# Nanobody substitutions against tropomodulin-2-like

A methionine on a helix, with its long, flexible, nonpolar side chain, is the most distinctive residue of this site on tropomodulin-2-like from *Anneissia japonica*. The helix leads into a loop and then a short strand, and a 114-residue nanobody is modelled across all three.

Target sequence: MEPENNLDVDKALKQVQENDPELTSLNMNNIKNIPIPTLISLSEALHKNTHLKTLSMASTDLTDRIAKALGEAIEANTALTCLNLESNFITGTGIQAIMKALLNNETLSELRIANQ

Starting nanobody: QVQLVESGGGLVQAGGSLRLSCAASGSLSDSSIMGWYRQAPGKQRELVAAILYDGIPIYADSVKGRFTLSRDNAKNTVYLQMNSLKPEDTAVYYCNVRDGGIYWGQGTQVTVSS

Predicted complex (target, then binder):
Amino acid sequence: MEPENNLDVDKALKQVQENDPELTSLNMNNIKNIPIPTLISLSEALHKNTHLKTLSMASTDLTDRIAKALGEAIEANTALTCLNLESNFITGTGIQAIMKALLNNETLSELRIANQ
Amino acid sequence: QVQLVESGGGLVQAGGSLRLSCAASGSLSDSSIMGWYRQAPGKQRELVAAILYDGIPIYADSVKGRFTLSRDNAKNTVYLQMNSLKPEDTAVYYCNVRDGGIYWGQGTQVTVSS
């Protein structure tokens, strides 16, 4: 987790948007300074993505705005089973938004959201 | 793989209290979520309350201030204290655990008479 993450975020976003069946796990851990519009676009792309099973965004400086967008995506998404949001800046409001999405989501089986 | 044993349901007068318990088999991870859903006849199942491993709870608006959720991680058990019960709380209550899979209890009936 402490190693440099060399992921091409723009390429990964396009793969999620295009519902690429080869992208089943996306590790964005430790990537700082991702533009907010990119994070919003990623969250929006998850609404209809049917292949991504694991999304890790630990230590990516996420805040409640992105947590709320992810909550909306989780409510609609039926493919994602694991979401890692550890070590970000999500407050109780953002945690509540994600937890409320579980009301309509019965596929997400692992949520890591500690150390905020 | 996780088995859930629910207890504590029953018949109670409006204004009364009940305490539900749900024990999970085996150890749960530190990313586990335990909680309760309920379903009244003719209605969709709804979240009542859920609690993270570190004890942070969330409640449905309809139960805030009346219900308290807690978990004992050493016993892998979640407790729902239901106070000031209303006839509208009448439902089958289902224990739910998310820990690498999604597991449901068999349900326990709670009936609140007027």

All structures and binding effects here are predicted by computation, and none is measured in a laboratory. Residues are numbered sequentially along each chain, without an antibody numbering scheme.

## Serine 31 to glycine

This mutant is a better predicted binder than the starting design. In CDR1, Ser31 only grazes the target strand at Glu110, Leu111 and Arg112, whereas Gly31 forms a backbone-to-backbone hydrogen bond with Leu111. The binder's Leu52 also comes to rest on Leu111, and its Lys64 no longer sits near the like-charged target Lys100. Removing the side chain probably lets the two backbones approach. Gly31 is carried forward.

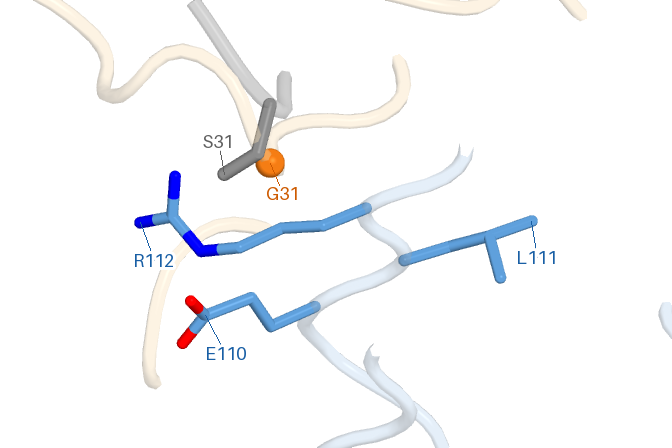
Serine 31 to glycine beside target Glu110, Leu111 and Arg112, with the old residue gray, the new one orange and the target's residues blue. Throughout, dashed lines are the polar contacts of just the one model drawn; a bond that most other predictions lack is treated as absent in the text.

## Glycine 100 to serine

Compared with the best design so far, this substitution is expected to hurt. Gly100 in CDR3 shares a backbone hydrogen bond with target Ser109, which the new serine merely brushes. A few contacts appear elsewhere, but the salt bridge from binder Arg45 to target Glu106 is among those lost. Adding a side chain may reshape the loop and disturb its surroundings, and glycine stays.

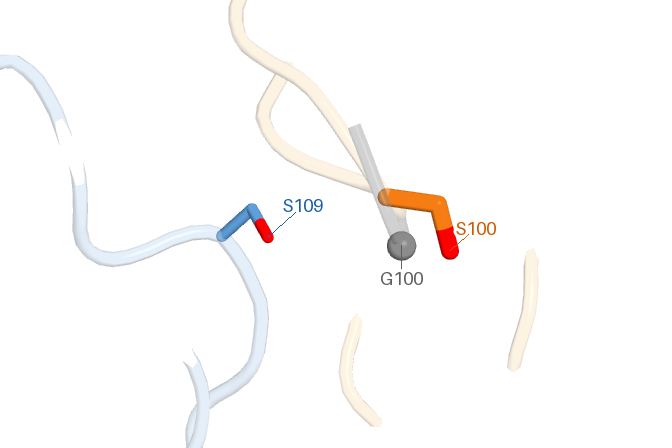
Glycine 100 to serine, with target Ser109.

## Isoleucine 58 to threonine

The threonine mutant is a poorer predicted binder and is set aside. Ile58 in CDR2 lies against Met99 and Lys100 of the target helix, while Thr58 touches Gln96 and Met99. Methionine and the hydrocarbon stem of lysine offer a nonpolar surface, which likely suits isoleucine better than a more polar side chain.

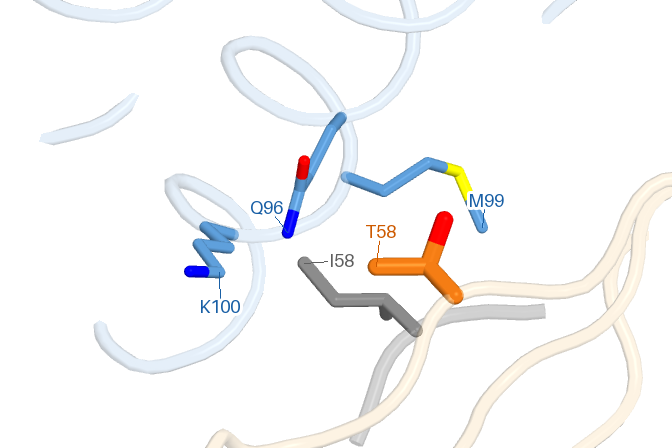
Isoleucine 58 to threonine near target Gln96, Met99 and Lys100.

## Serine 29 to tyrosine

This substitution is predicted to be damaging. Ser29 in CDR1 has only a glancing contact with target Arg112, and tyrosine, despite its size, finds no stable partner on the target. Binder Leu52 loses its contact with target Leu111, although binder Ile102 gains one with target Ser109. The cost may therefore be indirect. Ser29 is retained.

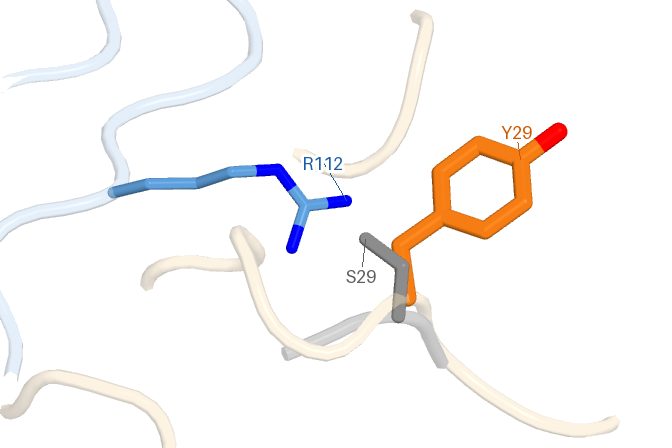
Serine 29 to tyrosine, with target Arg112.

## Arginine 98 to asparagine

Asparagine here is expected to hurt greatly. Arg98 in CDR3 rests against target Leu102 and Ser109 and hydrogen-bonds to the backbone of Asn105 and Leu108 in the target loop. Asn98 is left with a faint touch on target Leu111, and the nanobody adopts a different pose. Arginine carries several hydrogen-bond donors on a long stem, and asparagine is probably too short to reach the same backbone oxygens. Arg98 stays.

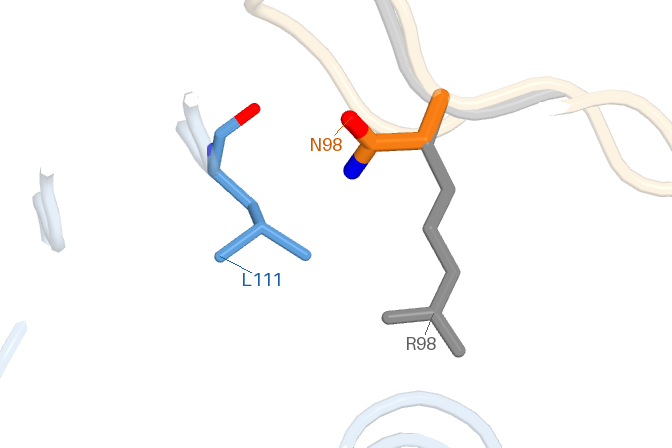
Arginine 98 to asparagine near target Leu111, with the old binder laid onto the new pose.

## Proline 57 to threonine

This substitution is predicted to be advantageous. Both residues hydrogen-bond through their backbone to target Gln96, so the direct contact does not explain the gain. The neighbouring binder Ile56 now meets target Met99, perhaps because CDR2 relaxes without the proline ring. The gain comes even though binder Arg98 leaves target Leu102 and binder Gly100 loses its hydrogen bond to target Ser109. Thr57 joins Gly31 in the best design so far.

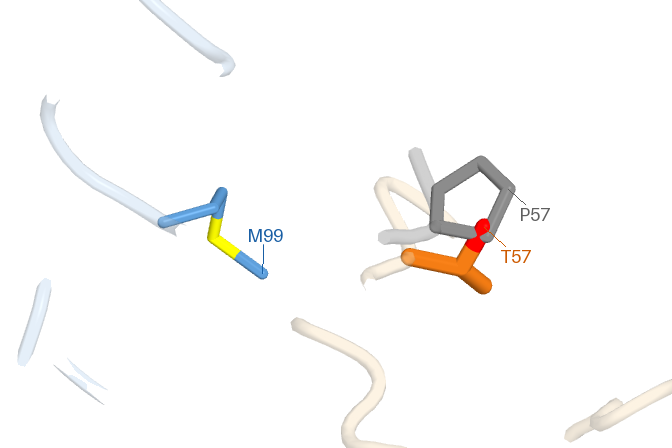
Proline 57 to threonine, with target Met99.

## Isoleucine 33 to valine

The valine mutant is a much poorer predicted binder. Ile33 in CDR1 spans Leu102 on the target helix and Leu111 on the target strand. Valine, one carbon smaller, reaches only Leu111, which probably leaves a gap in the hydrophobic packing. The hydrogen bond from binder Gly100 to target Ser109 returns but does not compensate, so isoleucine is kept.

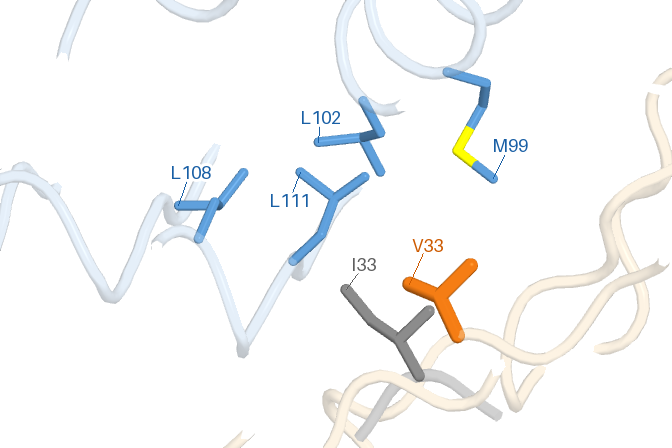
Isoleucine 33 to valine among target Met99, Leu102, Leu108 and Leu111.

## Aspartate 99 to proline

Proline is predicted to be severely damaging and is not adopted. Asp99 in CDR3 pairs its backbone with that of target Ser109. Pro99 touches the target from Leu108 to Leu111 but lacks that bond, plausibly because proline has no amide hydrogen and restricts the backbone. The pose shifts: binder Asp30 loses its salt bridge with target Arg112, and binder Gly31 and Ile33 lose their hold on target Leu111.

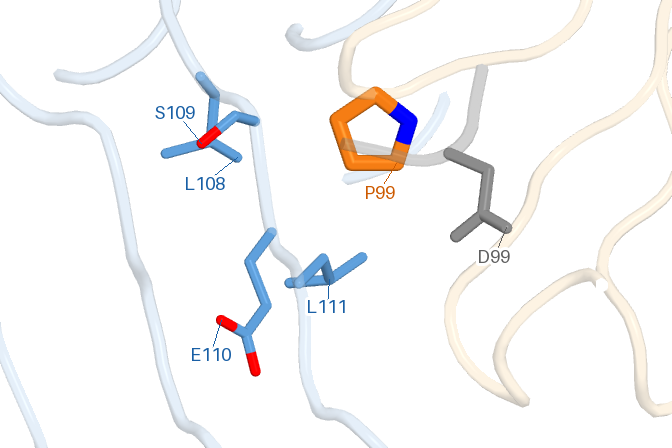
Aspartate 99 to proline beside target Leu108 to Leu111, with the old binder laid onto the new pose.

## Arginine 98 to asparagine, with Thr57 present

On the updated design, asparagine again gives a far poorer predicted binder. Arg98 bonds to the backbone of target Asn105 and Leu108 and lies against Ser109, but the mutant cannot be placed reliably on the target. This suggests that arginine helps position the whole nanobody, and it is retained.

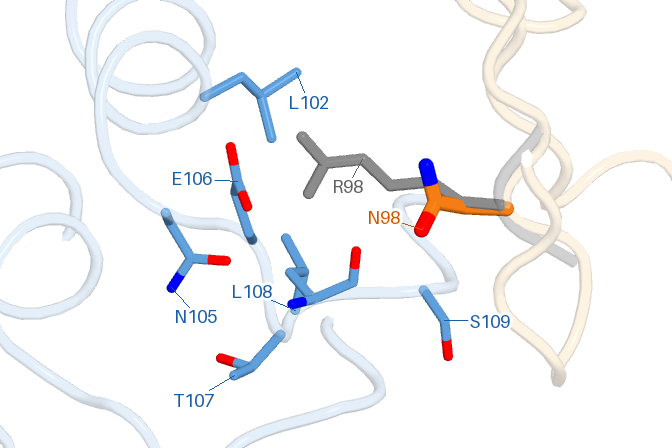
Arginine 98 to asparagine, laid onto the earlier design's pose, with target Leu102 and Asn105 to Ser109.

## Arginine 98 to glutamine

Glutamine is also expected to hurt badly. No dependable binding pose emerges, so there are no new contacts to compare with arginine's bonds to the target loop. Glutamine is longer than asparagine and can donate hydrogen bonds, yet it seems unable to replace arginine's reach or charged tip. The best design so far is unchanged.

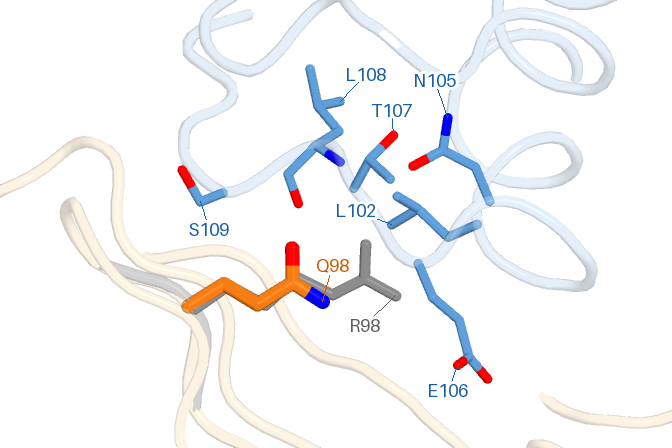
Arginine 98 to glutamine, laid onto the earlier design's pose, with target Leu102 and Asn105 to Ser109.

## Isoleucine 58 to glutamine

This mutant is a poorer predicted binder. Gln58 touches target Met99 and Lys100 just as isoleucine does, while binder Asp99 comes close to the similarly negative target Glu110. Together with the threonine result, this suggests that the helix surface prefers a nonpolar partner even when a polar one reaches the same residues. Ile58 remains.

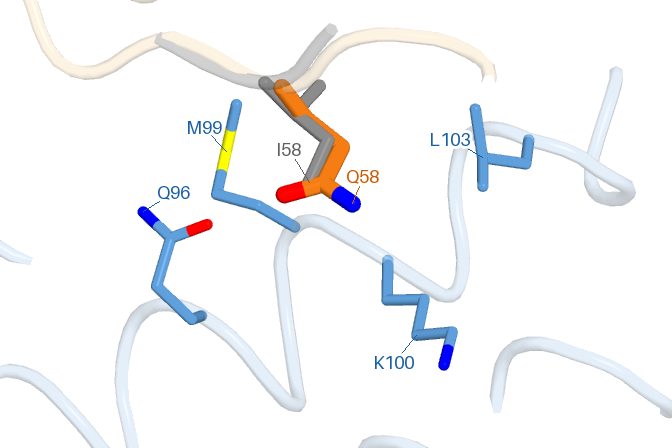
Isoleucine 58 to glutamine near target Gln96, Met99, Lys100 and Leu103.

## Glycine 31 to phenylalanine

The substitution is predicted to be highly damaging. Phe31 lies on target Glu110 and Arg112 but gives up glycine's backbone bond to Leu111. Binder Asp30 also loses its salt bridge, and binder Ile33 and Leu52 part from target Leu102 and Leu111, respectively. As with serine, a side chain here appears to hold CDR1 away from the strand. Glycine is kept.

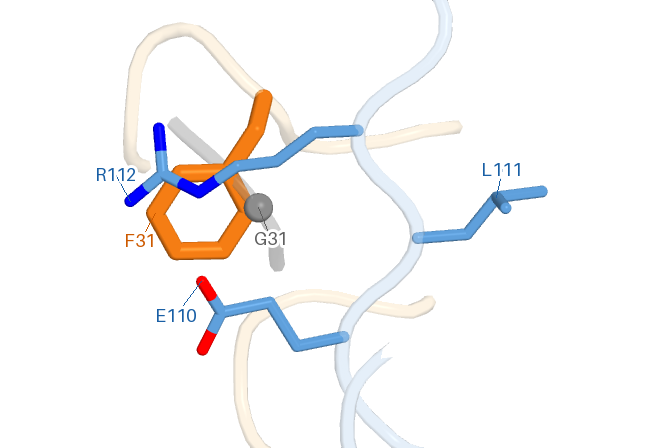
Glycine 31 to phenylalanine beside target Glu110, Leu111 and Arg112.

## Isoleucine 102 to phenylalanine

Phenylalanine at this CDR3 position is expected to help. Binder Ile102 contacts only Thr107 of the target loop, whereas Phe102 covers Glu106, Thr107, Leu108 and Ser109. The broad, flat ring probably buries more of the loop, enough to outweigh binder Asp99 now lying near the like-charged target Glu110. The best design so far now carries Gly31, Thr57 and Phe102.

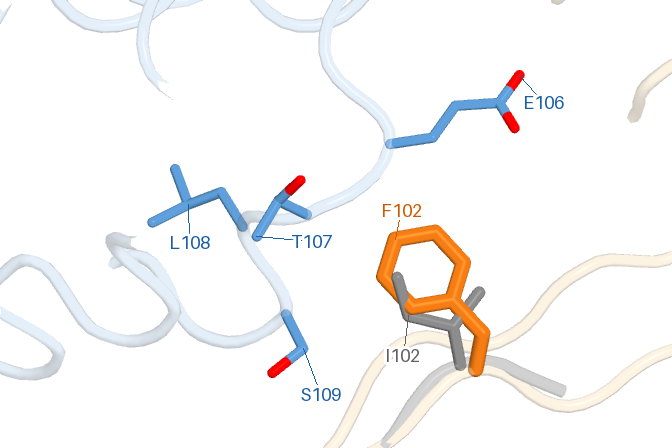
Isoleucine 102 to phenylalanine, with target Glu106 to Ser109.

## Leucine 52 to tryptophan

Tryptophan makes a much poorer predicted binder and is dropped. Leu52 in CDR2 bridges target Met99 and Leu111. Trp52 keeps Met99 and reaches target Ile95 and Ile113, but leaves Leu111. Binder Ile33 also comes off Leu111, and binder Ile56 comes off Met99. The bulky ring likely pries apart the packing around it.

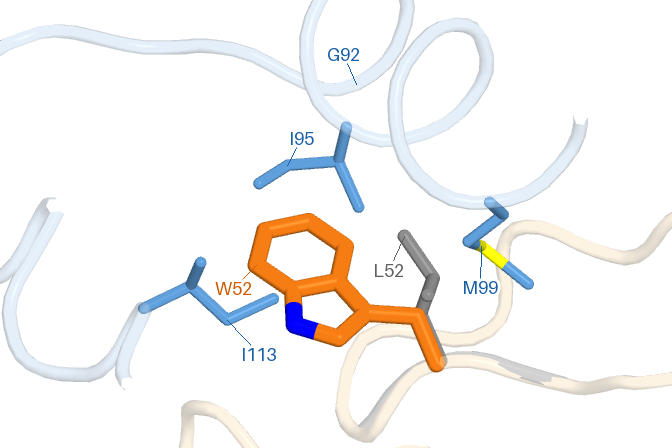
Leucine 52 to tryptophan near target Gly92, Ile95, Met99 and Ile113, with the old binder laid onto the new pose.

## Aspartate 54 to serine

Serine is predicted to be tolerated, with essentially no change. Asp54 in CDR2 only skims target Ile113 and Ala114, and Ser54 makes no lasting contact. The position is at the rim of the interface, where its charge seems to matter little. The design keeps aspartate.

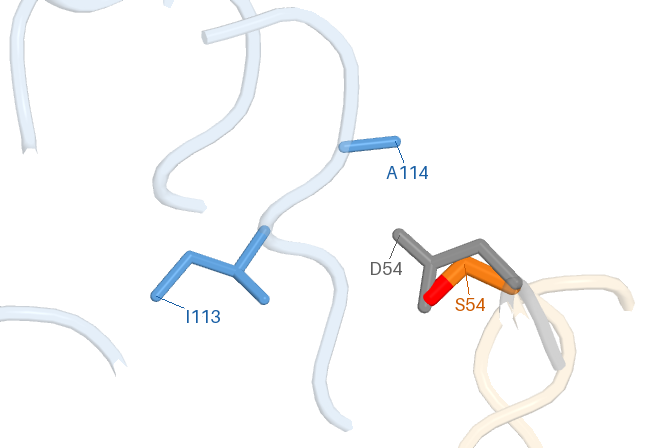
Aspartate 54 to serine, with target Ile113 and Ala114.

## Arginine 98 to asparagine, with Thr57 and Phe102 present

Asparagine is still predicted to be severely damaging. Arginine's hydrogen bonds to the target loop give way to a marginal contact with target Leu111. The pose shifts, breaking the links from binder Asp30 to target Arg112 and from binder Gly31 to target Leu111. The wider loop coverage by binder Phe102 apparently cannot stand in for Arg98, which stays.

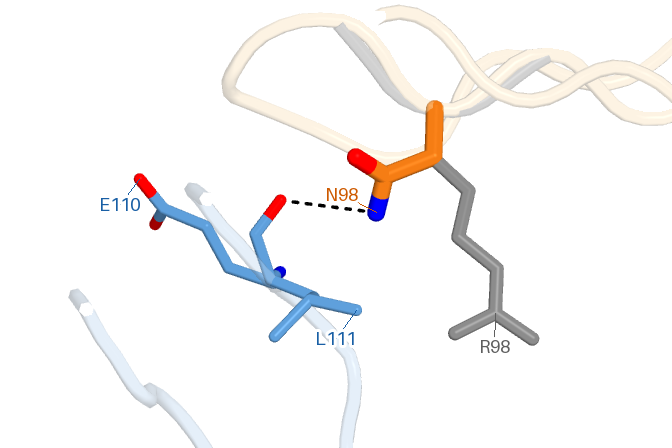
Arginine 98 to asparagine near target Glu110 and Leu111, with the old binder laid onto the new pose.

## Arginine 98 to serine

The serine mutant is a far poorer predicted binder and is discarded. Its position on the target is too uncertain for contacts to be read. Serine's small hydroxyl presumably cannot reach the backbone of target Asn105 and Leu108 as arginine does. Every replacement tried is both shorter and uncharged, so the roles of length and charge cannot be separated.

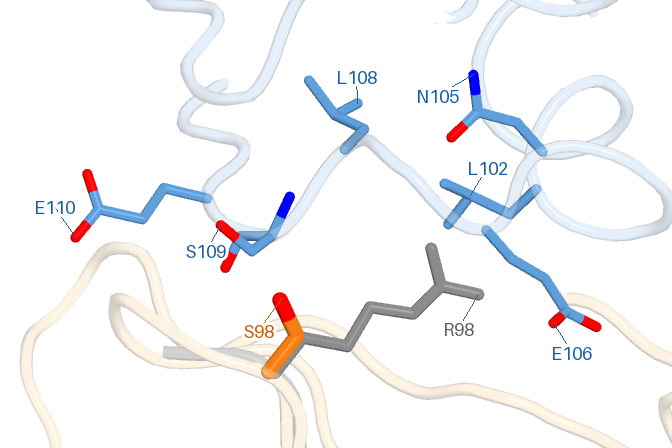
Arginine 98 to serine, laid onto the earlier design's pose, with target Leu102, Asn105, Glu106 and Leu108 to Glu110.

## Glycine 101 to asparagine

This substitution is expected neither to help nor to hurt. Glycine and asparagine at this CDR3 position both make only slight contact with target Ser109. The backbone of binder Gly100 gains a hydrogen bond to that serine, without evident benefit. There seems to be room for a side chain, but Gly101 is left in place.

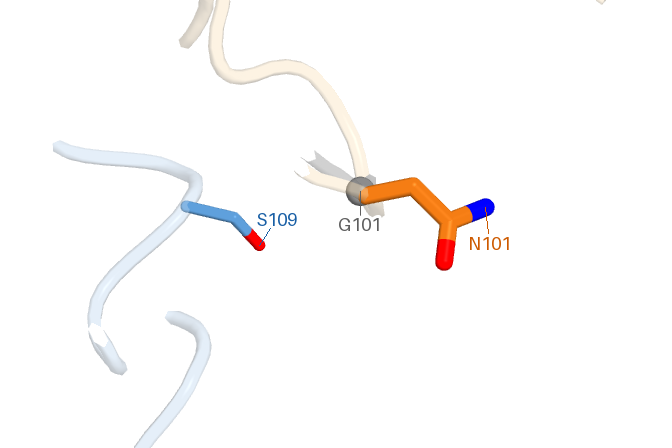
Glycine 101 to asparagine, with target Ser109.

## Leucine 52 to phenylalanine

Phenylalanine here is expected to hurt. It retains leucine's contacts with target Met99 and Leu111 and adds Ile95 and Ile113. Other binder residues gain contacts on the helix, but binder Ile33 leaves target Leu111, as it does with tryptophan, and binder Asp30 loses its salt bridge to target Arg112. An aromatic ring seems to win its extra contacts at the expense of CDR1's fit to the strand. Leu52 stays.

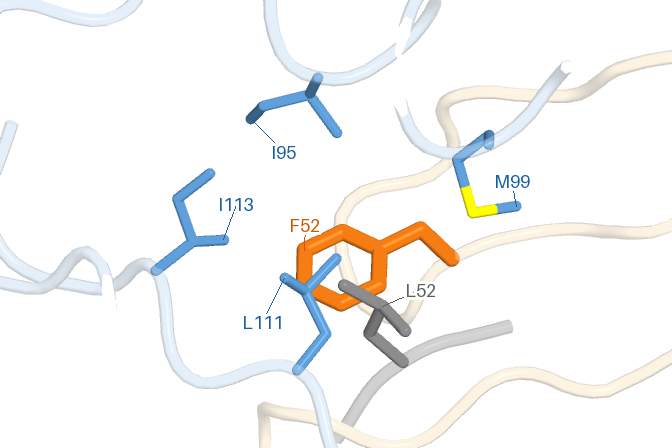
Leucine 52 to phenylalanine among target Ile95, Met99, Leu111 and Ile113.

## The resulting design

The best design overall combines serine 31 to glycine, proline 57 to threonine and isoleucine 102 to phenylalanine. It is a far better predicted binder than the starting nanobody, and its interface is modelled with confidence.

Final nanobody: QVQLVESGGGLVQAGGSLRLSCAASGSLSDGSIMGWYRQAPGKQRELVAAILYDGITIYADSVKGRFTLSRDNAKNTVYLQMNSLKPEDTAVYYCNVRDGGFYWGQGTQVTVSS

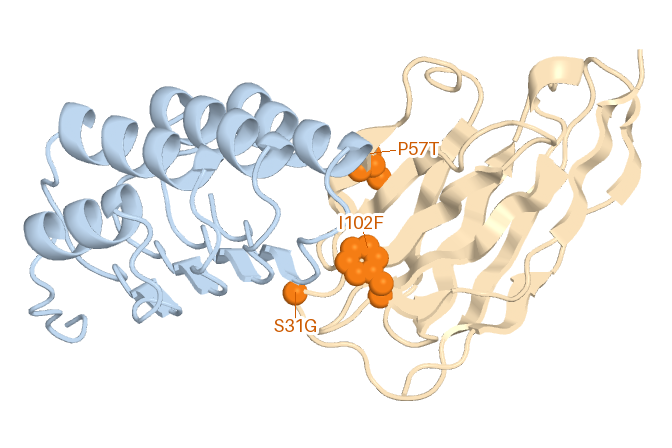
The whole final complex, with the target pale blue, the binder pale orange and the side chains that differ from the start as orange spheres.

## What this target wants from a binder

At the target loop, the predictions favor arginine at binder position 98, bonded to the backbone of target Asn105 and Leu108, and a broad aromatic ring at binder position 102. The framework adds Tyr37 and Arg45, both engaging target Glu106.

On the hydrophobic surface formed by target Met99, Leu102, Leu103 and Leu111, they favor closely sized aliphatic side chains: the binder's Ile33, Leu52 and Ile58, alongside Leu47 and Ile56. Threonine is preferred to proline at binder position 57. Along the target strand and just before it, they favor backbone pairing, from binder Gly31 to target Leu111 and from binder Asp99 to target Ser109, with a salt bridge from binder Asp30 to target Arg112 nearby.

In the binder, the predictions argue against replacing Arg98, shrinking Ile33, or placing an aromatic ring at 29 or 52, a polar residue at 58, a side chain at 31 or 100, or proline at 99. Positions 54 and 101 tolerate the substitutions tried. Extra contacts appear worthwhile only when the surrounding packing and backbone pairing survive.